# Designing a minibinder for a Bacillaceae RNA polymerase sigma subunit

The target is RNA polymerase subunit sigma from Bacillaceae, or possibly one domain of it.

Target sequence: MTTDFKLTEMEYIAYAKLKEDLNEAHIKGLKPVSIAKIYVQANLDEELEVVYELYTDRTDVHIIPKEEFFENKNRSTKEQLLEIFDGIQKGTFIEEDGGTGHITYTRTSGEPGHFSMIKDEDGIWNVSFMPIQ

Starting binder sequence: GSLSPEEGYEEFKSKLYQLLDFLEVNINNAKFKKYTPPEDQLKKLKRFFKRFAEEYVRREGRGISEEDVERLIELLRKGEKEKAIDFLKRILRR

Predicted starting complex, target first:
């Protein structure tokens, strides 16, 4: 279980640098699945500033306001997060028109998972806060 | 760009699954428990799903109706996230 979700060395370094300065340049060049893994790990670690930084900063799409994001005091448990994102590390990225894409994966339960992503203005894949922009 | 009918239908289903997973994260992830999408975002969702619903019902004889889309958007507008999740699951099983 934990070995399957383990960050690679490159992913770990990028995540560590993101925690230090919240600069998206550190994920430049990572594959979309690697960015999704960092997003999931940041959620598991309750690194909410990293989570929020991984959402797109494009001015033409909707993202939850920063203040509203940080006001929520209730958090999913680690078990809930692992269930939701079970299998994402083995997912397939599918690029769509207009700079959007998603990762399709299969949970151990057999249920399909879909994780939305969007390419920002500097070409870096970010987590899409909400599908259909 | 243009998609074959099969490719368009798969994109439509993929977007429904993406919305389902977004809502499940909100229900099971406490950080979004009180979040309701703003009205302009709900209008974008409605336009998107209505266009696909009309196209695929006409072409395939099955799919999501305009009434289904209106119901889904109203559930989201009211913050009825568990009901929206249940409704999406029923649509995706059809």
């Amino acid at each position: 279980m934990t070995t399957d979700f383990k960050l690679t060395e490159m992913e770990y370094i990028a995540y560590a640098k993101l925690k230090e300065d919240l600069n998206e340049a550190h994920i430049k060049g990572l594959k979309p699945v690697s960015i999704a893994k960092i997003y999931v790990q940041a959620n598991l670690d309750e690194e909410l500033e990293v989570v929020y930084e991984l959402y797109t900063d494009r001015t033409d799409v909707h993202i939850i306001p920063k203040e509203e994001f940080f006001e929520n005091k209730n958090r999913s448990t680690k078990e809930q997060l692992l269930e939701i994102f079970d299998g994402i590390q083995k997912g397939t990225f599918i690029e769509e028109d207009g700079g959007t894409g998603h990762i399709t994966y299969t949970r151990t339960s057999g249920e399909p998972g879909h994780f939305s992503m969007i390419k920002d203005e500097d070409g870096i894949w970010n987590v899409s806060f909400m599908p259909i922009q | 760009g243009s998609l074959s009918p099969e490719e368009g239908y798969e994109e439509f289903k993929s977007k429904l699954y993406q919305l389902l997973d977004f809502l499940e994260v909100n229900i099971n992830n406490a950080k979004f428990k009180k979040y309701t999408p703003p009205e302009d975002q709900l209008k974008k969702l409605k336009r998107f799903f209505k266009r696909f619903a009309e196209e695929y019902v006409r072409r395939e004889g099955r799919g999501i109706s305009e009434e289904d889309v209106e119901r889904l958007i109203e559930l989201l507008r009211k913050g009825e996230k568990e009901k929206a999740i249940d409704f999406l699951k029923r649509i995706l099983r059809r």

All structures and outcomes here are computed, so they describe predicted binding and nothing measured.

## The first helix and its neighbors

What happens with aspartate in place of the binder's Leu19, phenylalanine in place of Tyr35 and valine in place of Pro38?

Result: The candidate comes out far behind the starting design in the prediction, and cannot be placed reliably on the target. Leu19 originally rests against target Pro131, a nonpolar neighbor that probably suits a charge poorly. In the binder's loop, Tyr35 and Pro38 both meet target His62, and phenylalanine lacks the hydroxyl for tyrosine's hydrogen bond.

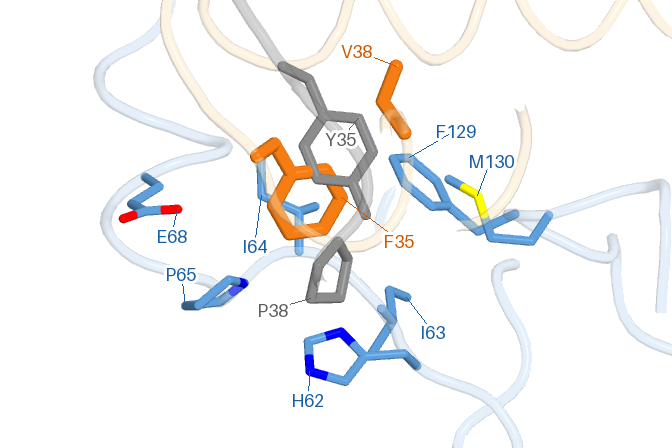
Phenylalanine in place of Tyr35 and valine in place of Pro38 near target His62, Ile64 and Phe129, with old side chains gray, new ones orange and target residues blue. Here and below, any dashes link polar atoms that lie close in one sampled model; the discussion ignores those that don't recur across predictions.

How about tyrosine in place of binder Gln18, glutamine in place of Leu19 and glutamate in place of Gln41?

Result: The calculation strongly disfavors this set, and its position is uncertain. Gln18 hydrogen-bonds to target His102 and Ser116, where a rigid ring may not fit. The other substitutions put a polar group beside target Pro131 and a charge beside Met130.

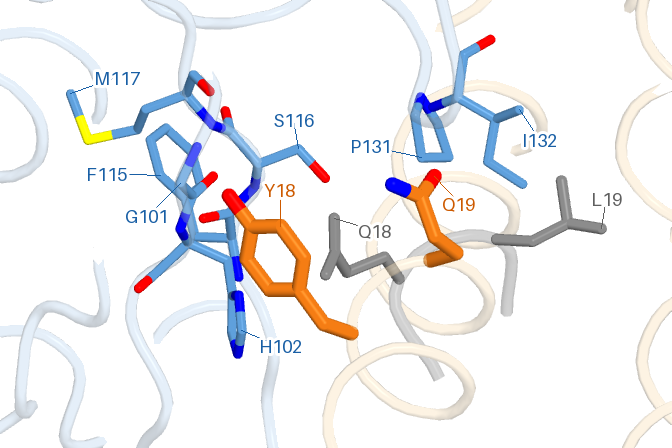
Tyrosine in place of Gln18 and glutamine in place of Leu19, laid onto the earlier pose beside target His102, Ser116 and Pro131.

What comes of lysine in place of binder Tyr17, arginine in place of Gln18 and proline in place of Ala30?

Result: By the model, binding becomes much less likely, and no dependable arrangement emerges. The ring that lies against target Pro112 and His114 is gone, as is Gln18's amide. Proline also lacks a backbone NH, which could disturb the hydrogen bond between Ala30 and target Ser76.

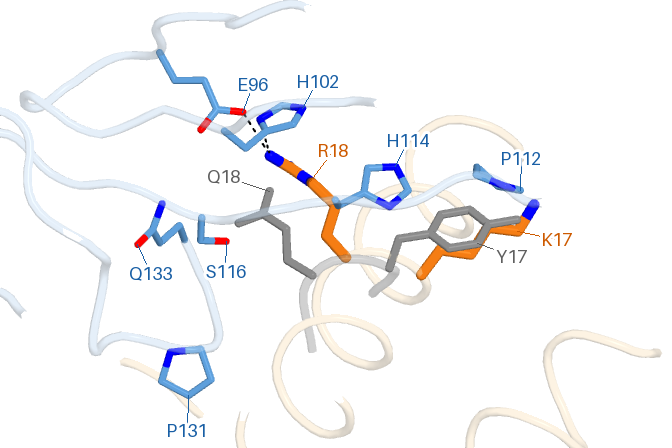
Arginine in place of Gln18 and lysine in place of Tyr17, near target His102, Pro112 and His114.

## The third helix and the surface around target Arg107

How does the binder fare with valine in place of Lys44, methionine in place of Leu45 and valine in place of Phe49?

Result: The modelled interface deteriorates sharply, leaving no trustworthy pose, so the starting design remains the running best. Leu45 and Phe49 cover target Ile132, while Lys44 only grazes it. Valine is shorter than phenylalanine and a poor helix former, so the third helix may lose both reach and stability.

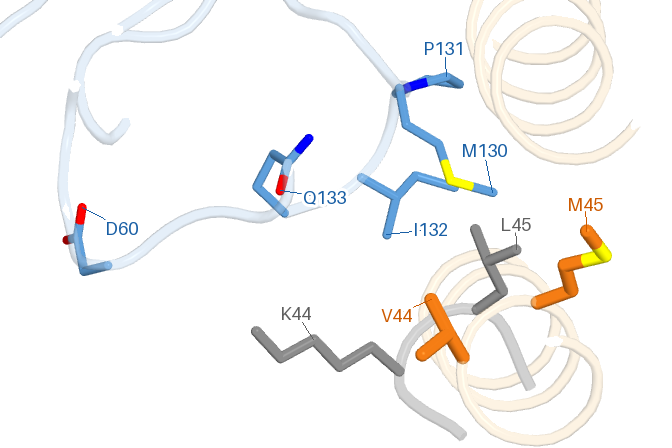
Valine in place of Lys44 and methionine in place of Leu45, laid onto the earlier pose near target Met130, Ile132 and Gln133.

What about glutamate in place of binder Asp21, alanine in place of Lys31 and methionine in place of Leu45?

Result: This candidate comes out far ahead in the prediction and becomes the running best, carrying all three substitutions forward. Glu21 keeps aspartate's salt bridge to target Arg107 and its hydrogen bond to the His114 backbone. One carbon longer, it also touches target Ile84 and hydrogen-bonds to Tyr105.

Ala31 gives up lysine's hydrogen bonds but stays against target Phe69, and Met45 meets target Met130 and Ile132 as leucine does. Glutamate's reach is a plausible source of the gain, though it is not tested alone.

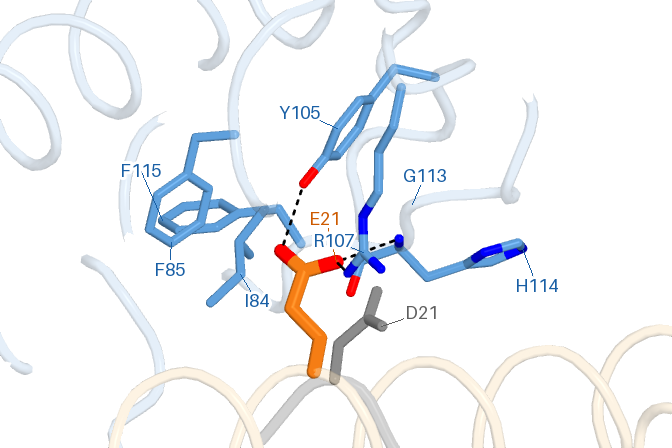
Glutamate in place of Asp21, with target Ile84, Tyr105, Arg107 and His114.

What follows from aspartate in place of binder Glu21, phenylalanine in place of Glu24 and valine in place of Phe32?

Result: It falls far behind the running best in the prediction, with no reliable placement. Both glutamates form salt bridges with target Arg107, and here one is shortened and the other loses its charge. Valine probably cannot fill the space Phe32 occupies among target Ile64, Phe69 and Phe129.

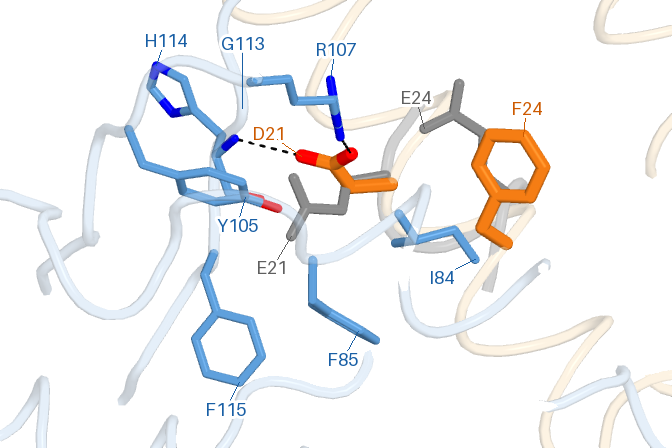
Aspartate in place of Glu21 and phenylalanine in place of Glu24, near target Ile84, Tyr105 and Arg107.

## The hydrophobic center and nearby loops

What is the effect of leucine in place of binder Phe22, glycine in place of Ala30 and alanine in place of Arg93?

Result: The calculation disfavors it heavily. Leu22 still meets target Phe129, Met130 and Pro131, though with a smaller side chain. Gly30 only brushes target Asn72, and Ala93 loses the salt bridge to target Glu111. Binder Asn29 also lets go of target Arg75, so several losses may be adding up.

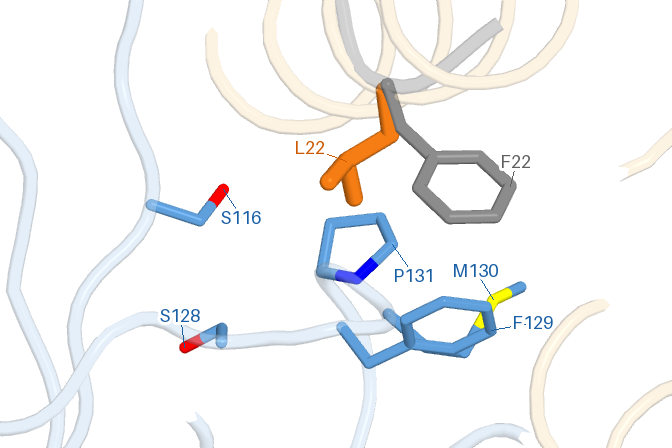
Leucine in place of Phe22, beside target Phe129, Met130 and Pro131.

How does the model treat aspartate in place of binder Asn28, arginine in place of Ala31 and asparagine in place of Asp40?

Result: This candidate is plainly less likely to bind, by the model. Asp28 makes closer contact than asparagine, including a hydrogen bond to the backbone of target Arg75. However, Arg31 loses alanine's contact with target Phe69, and Asn40 loses the hydrogen bond to target His62. These and other lost contacts appear to outweigh the gain.

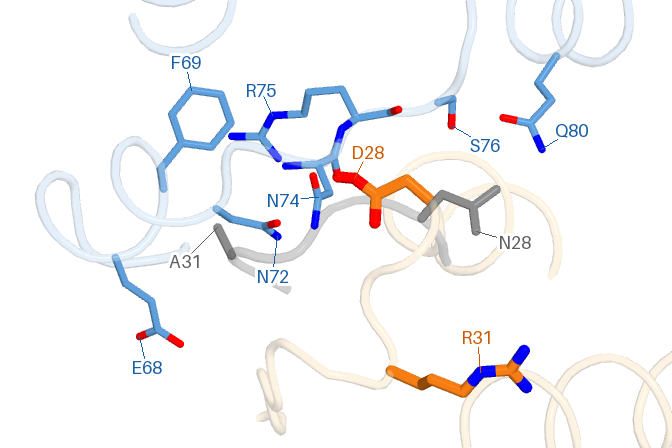
Aspartate in place of Asn28 and arginine in place of Ala31, near target Phe69, Asn74 and Arg75.

What happens with aspartate in place of binder Glu11, tyrosine in place of Pro38 and methionine in place of Gln41?

Result: The modelled interface deteriorates greatly, and the binder's position becomes doubtful. Glu11 has no lasting target contact, whereas Pro38 and Gln41 both lean on target His62. Losing proline may loosen the loop, which would also fit the earlier candidate with valine there.

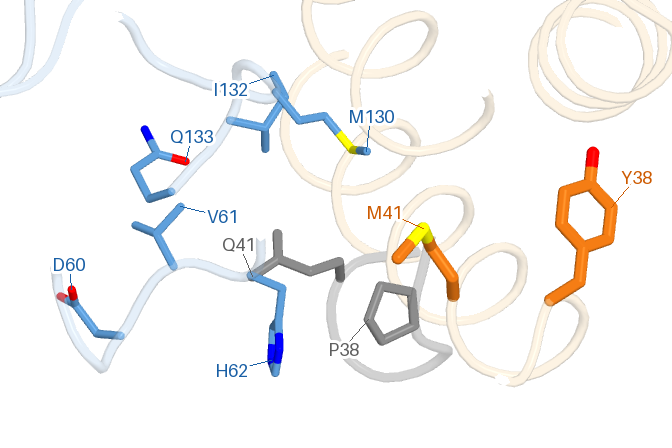
Methionine in place of Gln41 and tyrosine in place of Pro38, laid onto the earlier pose near target Asp60, His62 and Met130.

## The middle of the first helix

What comes of glutamine in place of binder Tyr17, arginine in place of Gln18 and aspartate in place of Glu21?

Result: The prediction puts it far behind. Gln17 keeps tyrosine's neighbors. Arg18 forms a salt bridge with target Glu96 but drops the hydrogen bond to Ser116. Asp21 holds target Arg107 yet no longer reaches Ile84 or Tyr105, and binder Glu24 loses its own bridge to Arg107.

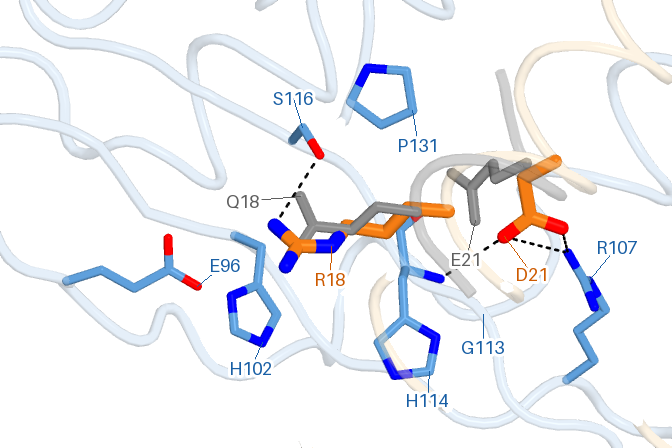
Arginine in place of Gln18 and aspartate in place of Glu21, with target Glu96, Arg107 and Ser116.

And with arginine in place of binder Gln18, aspartate in place of Glu21 and aspartate in place of Asn28?

Result: The calculation strongly disfavors this combination too. Arg18 now both pairs with target Glu96 and hydrogen-bonds to Ser116, so a missing Ser116 bond cannot be the general explanation. Asp28 bonds to target Gln80, but Asp21 again falls short of target Ile84 and Tyr105. New polar contacts evidently do not guarantee a better prediction.

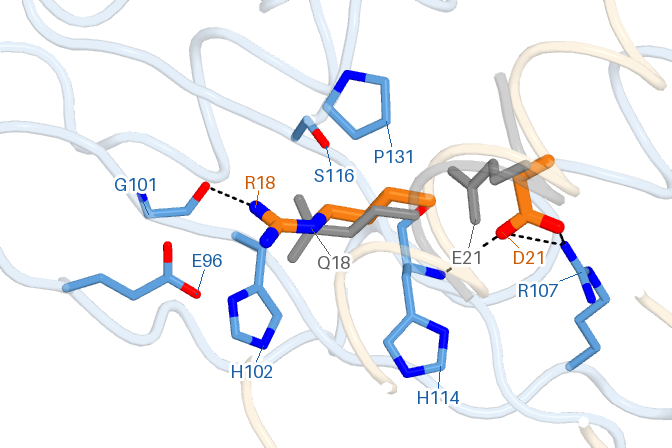
Arginine in place of Gln18 and aspartate in place of Glu21, with target Glu96, Gly101, Arg107 and Ser116.

How about valine in place of binder Phe22, serine in place of Val25 and asparagine in place of Tyr35?

Result: Modelled binding becomes far less likely, with no credible pose. All three substitutions remove nonpolar surface: Phe22 and Tyr35 cover target Phe129 and Met130, and Val25 covers Ile84 and Phe85. Smaller or more polar side chains probably leave these patches poorly filled.

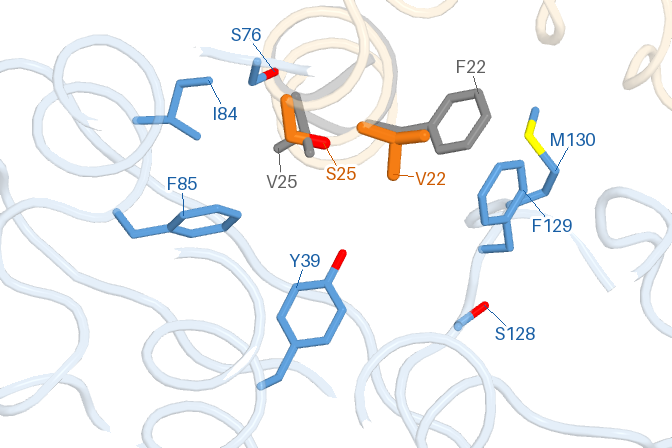
Serine in place of Val25 and valine in place of Phe22, near target Ile84, Phe85, Phe129 and Met130.

## The turn after the first helix and the surface around target His102

What is the effect of glycine in place of binder Asn28, arginine in place of Lys33 and serine in place of Ala53?

Result: The modelled interface improves greatly, and this becomes the running best with all three substitutions kept. Where Asn28 only skims the target, Gly28 makes backbone hydrogen bonds with target Arg75 and Ser76. Glycine allows backbone angles that strain other residues, which may let the turn settle closer. Binder Leu19 also gains contact with target Met130 and Ile132. Arg33 and Ser53 make no lasting target contact, but could contribute indirectly.

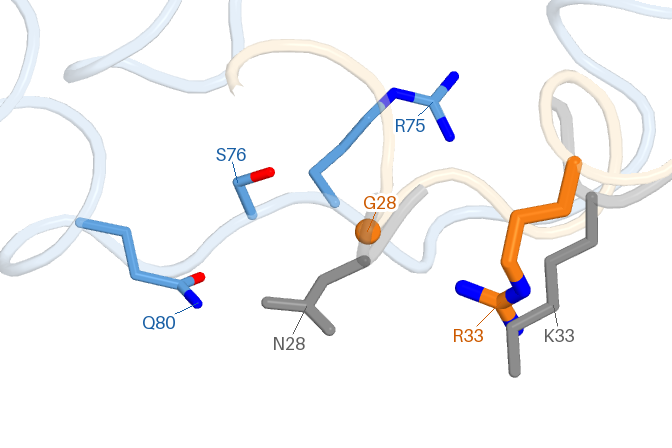
Glycine in place of Asn28 and arginine in place of Lys33, with target Arg75, Ser76 and Gln80.

What follows from arginine in place of binder Gln18, aspartate in place of Gly28 and aspartate in place of Asn29?

Result: It comes out far behind the running best in the prediction, without a reliable pose. Gln18's hydrogen bonds to target Glu96, His102 and Ser116 are put at risk. Asn29 bonds to target Arg75, and although aspartates might seem good partners for that arginine, the turn's shape may matter more than its charge.

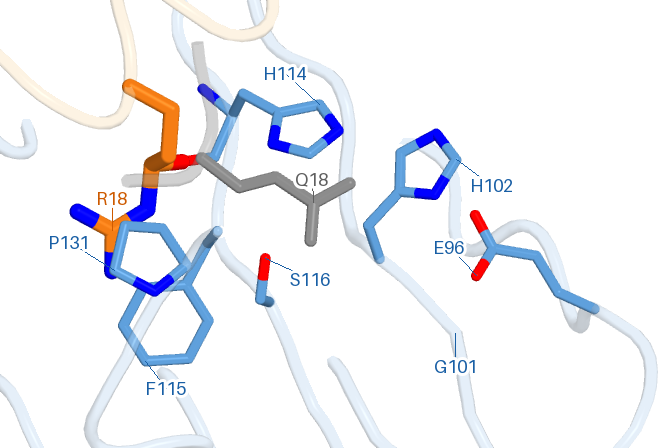
Arginine in place of Gln18, near target Glu96, His102 and Ser116.

How does the binder fare with tyrosine in place of Lys15, arginine in place of Gln18 and asparagine in place of Asp40?

Result: The calculation disfavors it by a wide margin. Tyr15 gives up lysine's salt bridge to target Glu96 and hydrogen bond to Thr100, lying instead along Pro131 to Gln133. Arg18 pairs with Glu96 but lacks glutamine's bonds to target His102 and Ser116. Residue 40 has no steady contact either way.

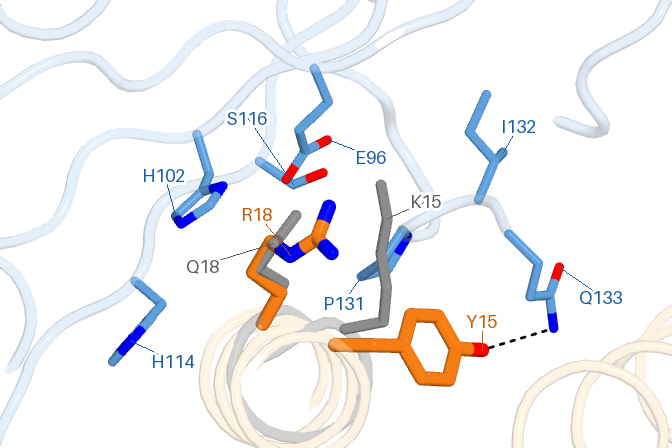
Arginine in place of Gln18 and tyrosine in place of Lys15, with target Glu96, His102, Pro131 and Gln133.

What about arginine in place of binder Lys15, tyrosine in place of Phe22 and arginine in place of Phe32?

Result: By the model it is much less likely to bind, and its placement is unresolved. Arg15 preserves the charge facing target Glu96. The other substitutions bring a hydroxyl and a charge to the hydrophobic surface of target Phe129 and Met130, where burying them is probably costly.

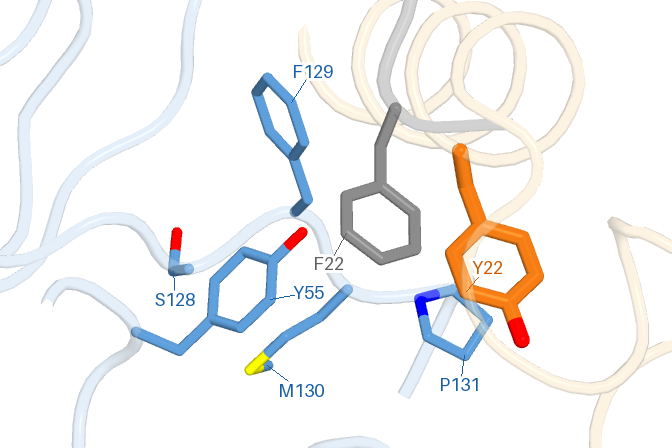
Tyrosine in place of Phe22, beside target Tyr55, Phe129, Met130 and Pro131.

What happens with arginine in place of binder Gln18, aspartate in place of Gly28 and asparagine in place of Asp40?

Result: The modelled interface deteriorates severely, with no dependable pose. Asp40 has no steady target contact to lose, so suspicion falls on Gln18's hydrogen bonds around target His102 and Gly28's fit against target Arg75 and Ser76. Their effects cannot be separated here.

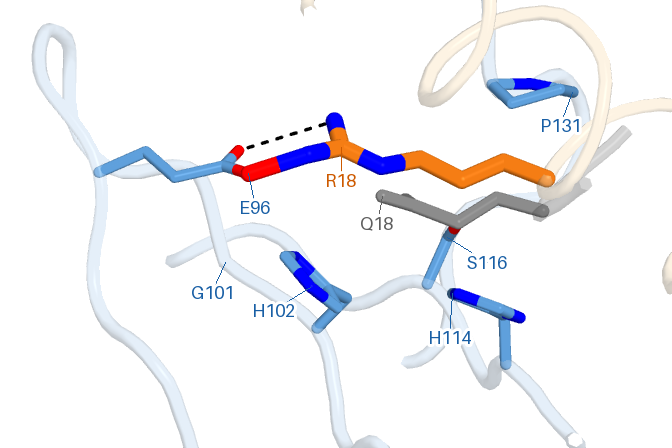
Arginine in place of Gln18, among target Glu96, His102, His114 and Ser116.

## The patch at target Ile84 and Phe85

What comes of tyrosine in place of binder Lys15, aspartate in place of Glu21 and arginine in place of Val25?

Result: The candidate lands far behind in the prediction. Tyr15 exchanges the salt bridge to target Glu96 for a hydrogen bond. Arg25 reaches the backbone of target Ser128 and Phe129 but leaves Ile84 and Ser76. Asp21 loses target Ile84 and Tyr105, so neither position now covers Ile84.

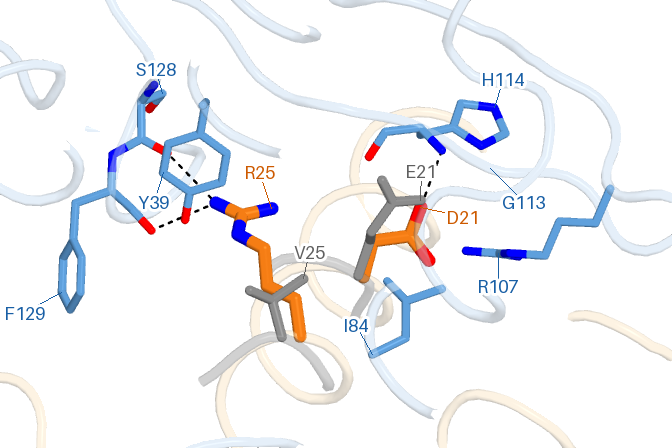
Aspartate in place of Glu21 and arginine in place of Val25, near target Ile84, Arg107, Ser128 and Phe129.

How about tryptophan in place of binder Val25, serine in place of Ile27 and threonine in place of Gly28?

Result: The calculation plainly disfavors it. Trp25 keeps target Ile84 and Phe85, adds Leu81 and hydrogen-bonds to Tyr39. Ser27 loses only a glancing contact. Thr28 still bonds to target Ser76 but loses the backbone bond to Arg75, and binder Phe22 parts from target Tyr55. The larger side chains may shift the surrounding fit.

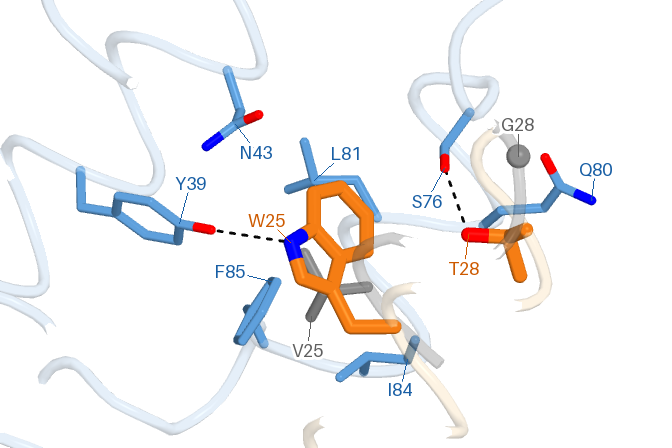
Tryptophan in place of Val25 and threonine in place of Gly28, with target Tyr39, Ser76, Ile84 and Phe85.

## What the target asks of a binder

The best design overall combines Glu21, Ala31 and Met45 with Gly28, Arg33 and Ser53. It comes out far ahead of the starting design in the prediction, and its interface is modelled with confidence.

Final binder sequence: GSLSPEEGYEEFKSKLYQLLEFLEVNIGNAAFRKYTPPEDQLKKMKRFFKRFSEEYVRREGRGISEEDVERLIELLRKGEKEKAIDFLKRILRR

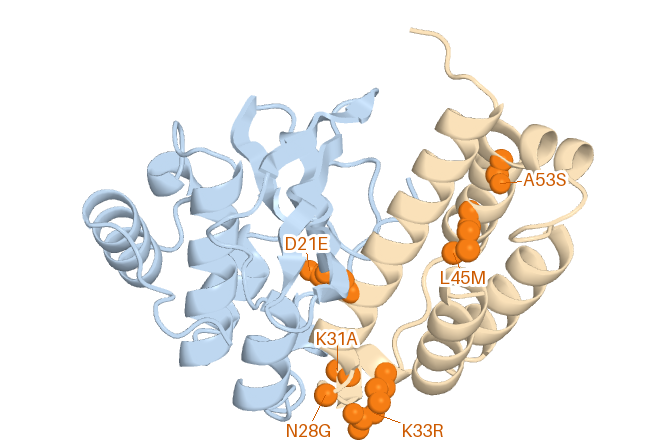
The whole final complex, with the target pale blue, the binder pale orange and the side chains that differ from the start as orange spheres.

Because substitutions always come in groups, each preference is an inference. Along the binder's first helix, the predictions favor a glutamate at 21, long enough to reach target Tyr105 and Ile84 while pairing with Arg107. They also favor a compact amide at 18 for target Glu96, His102 and Ser116, and lysine at 15 for Glu96. In the following turn they favor glycine at 28, whose backbone meets target Arg75 and Ser76.

The favored hydrophobic contacts come from binder Leu19, Phe22, Phe32, Tyr35 and Met45 over the target stretch from Phe129 to Ile132, and from Val25 against target Ile84 and Phe85. Binder Pro38 and Gln41 rest against target His62.

The predictions argue against arginine at binder position 18, aspartate at 21, and aspartate or threonine at 28. They also disfavor shrinking the hydrophobic side chains or making them polar, and giving up a close fit for an extra salt bridge or more bulk.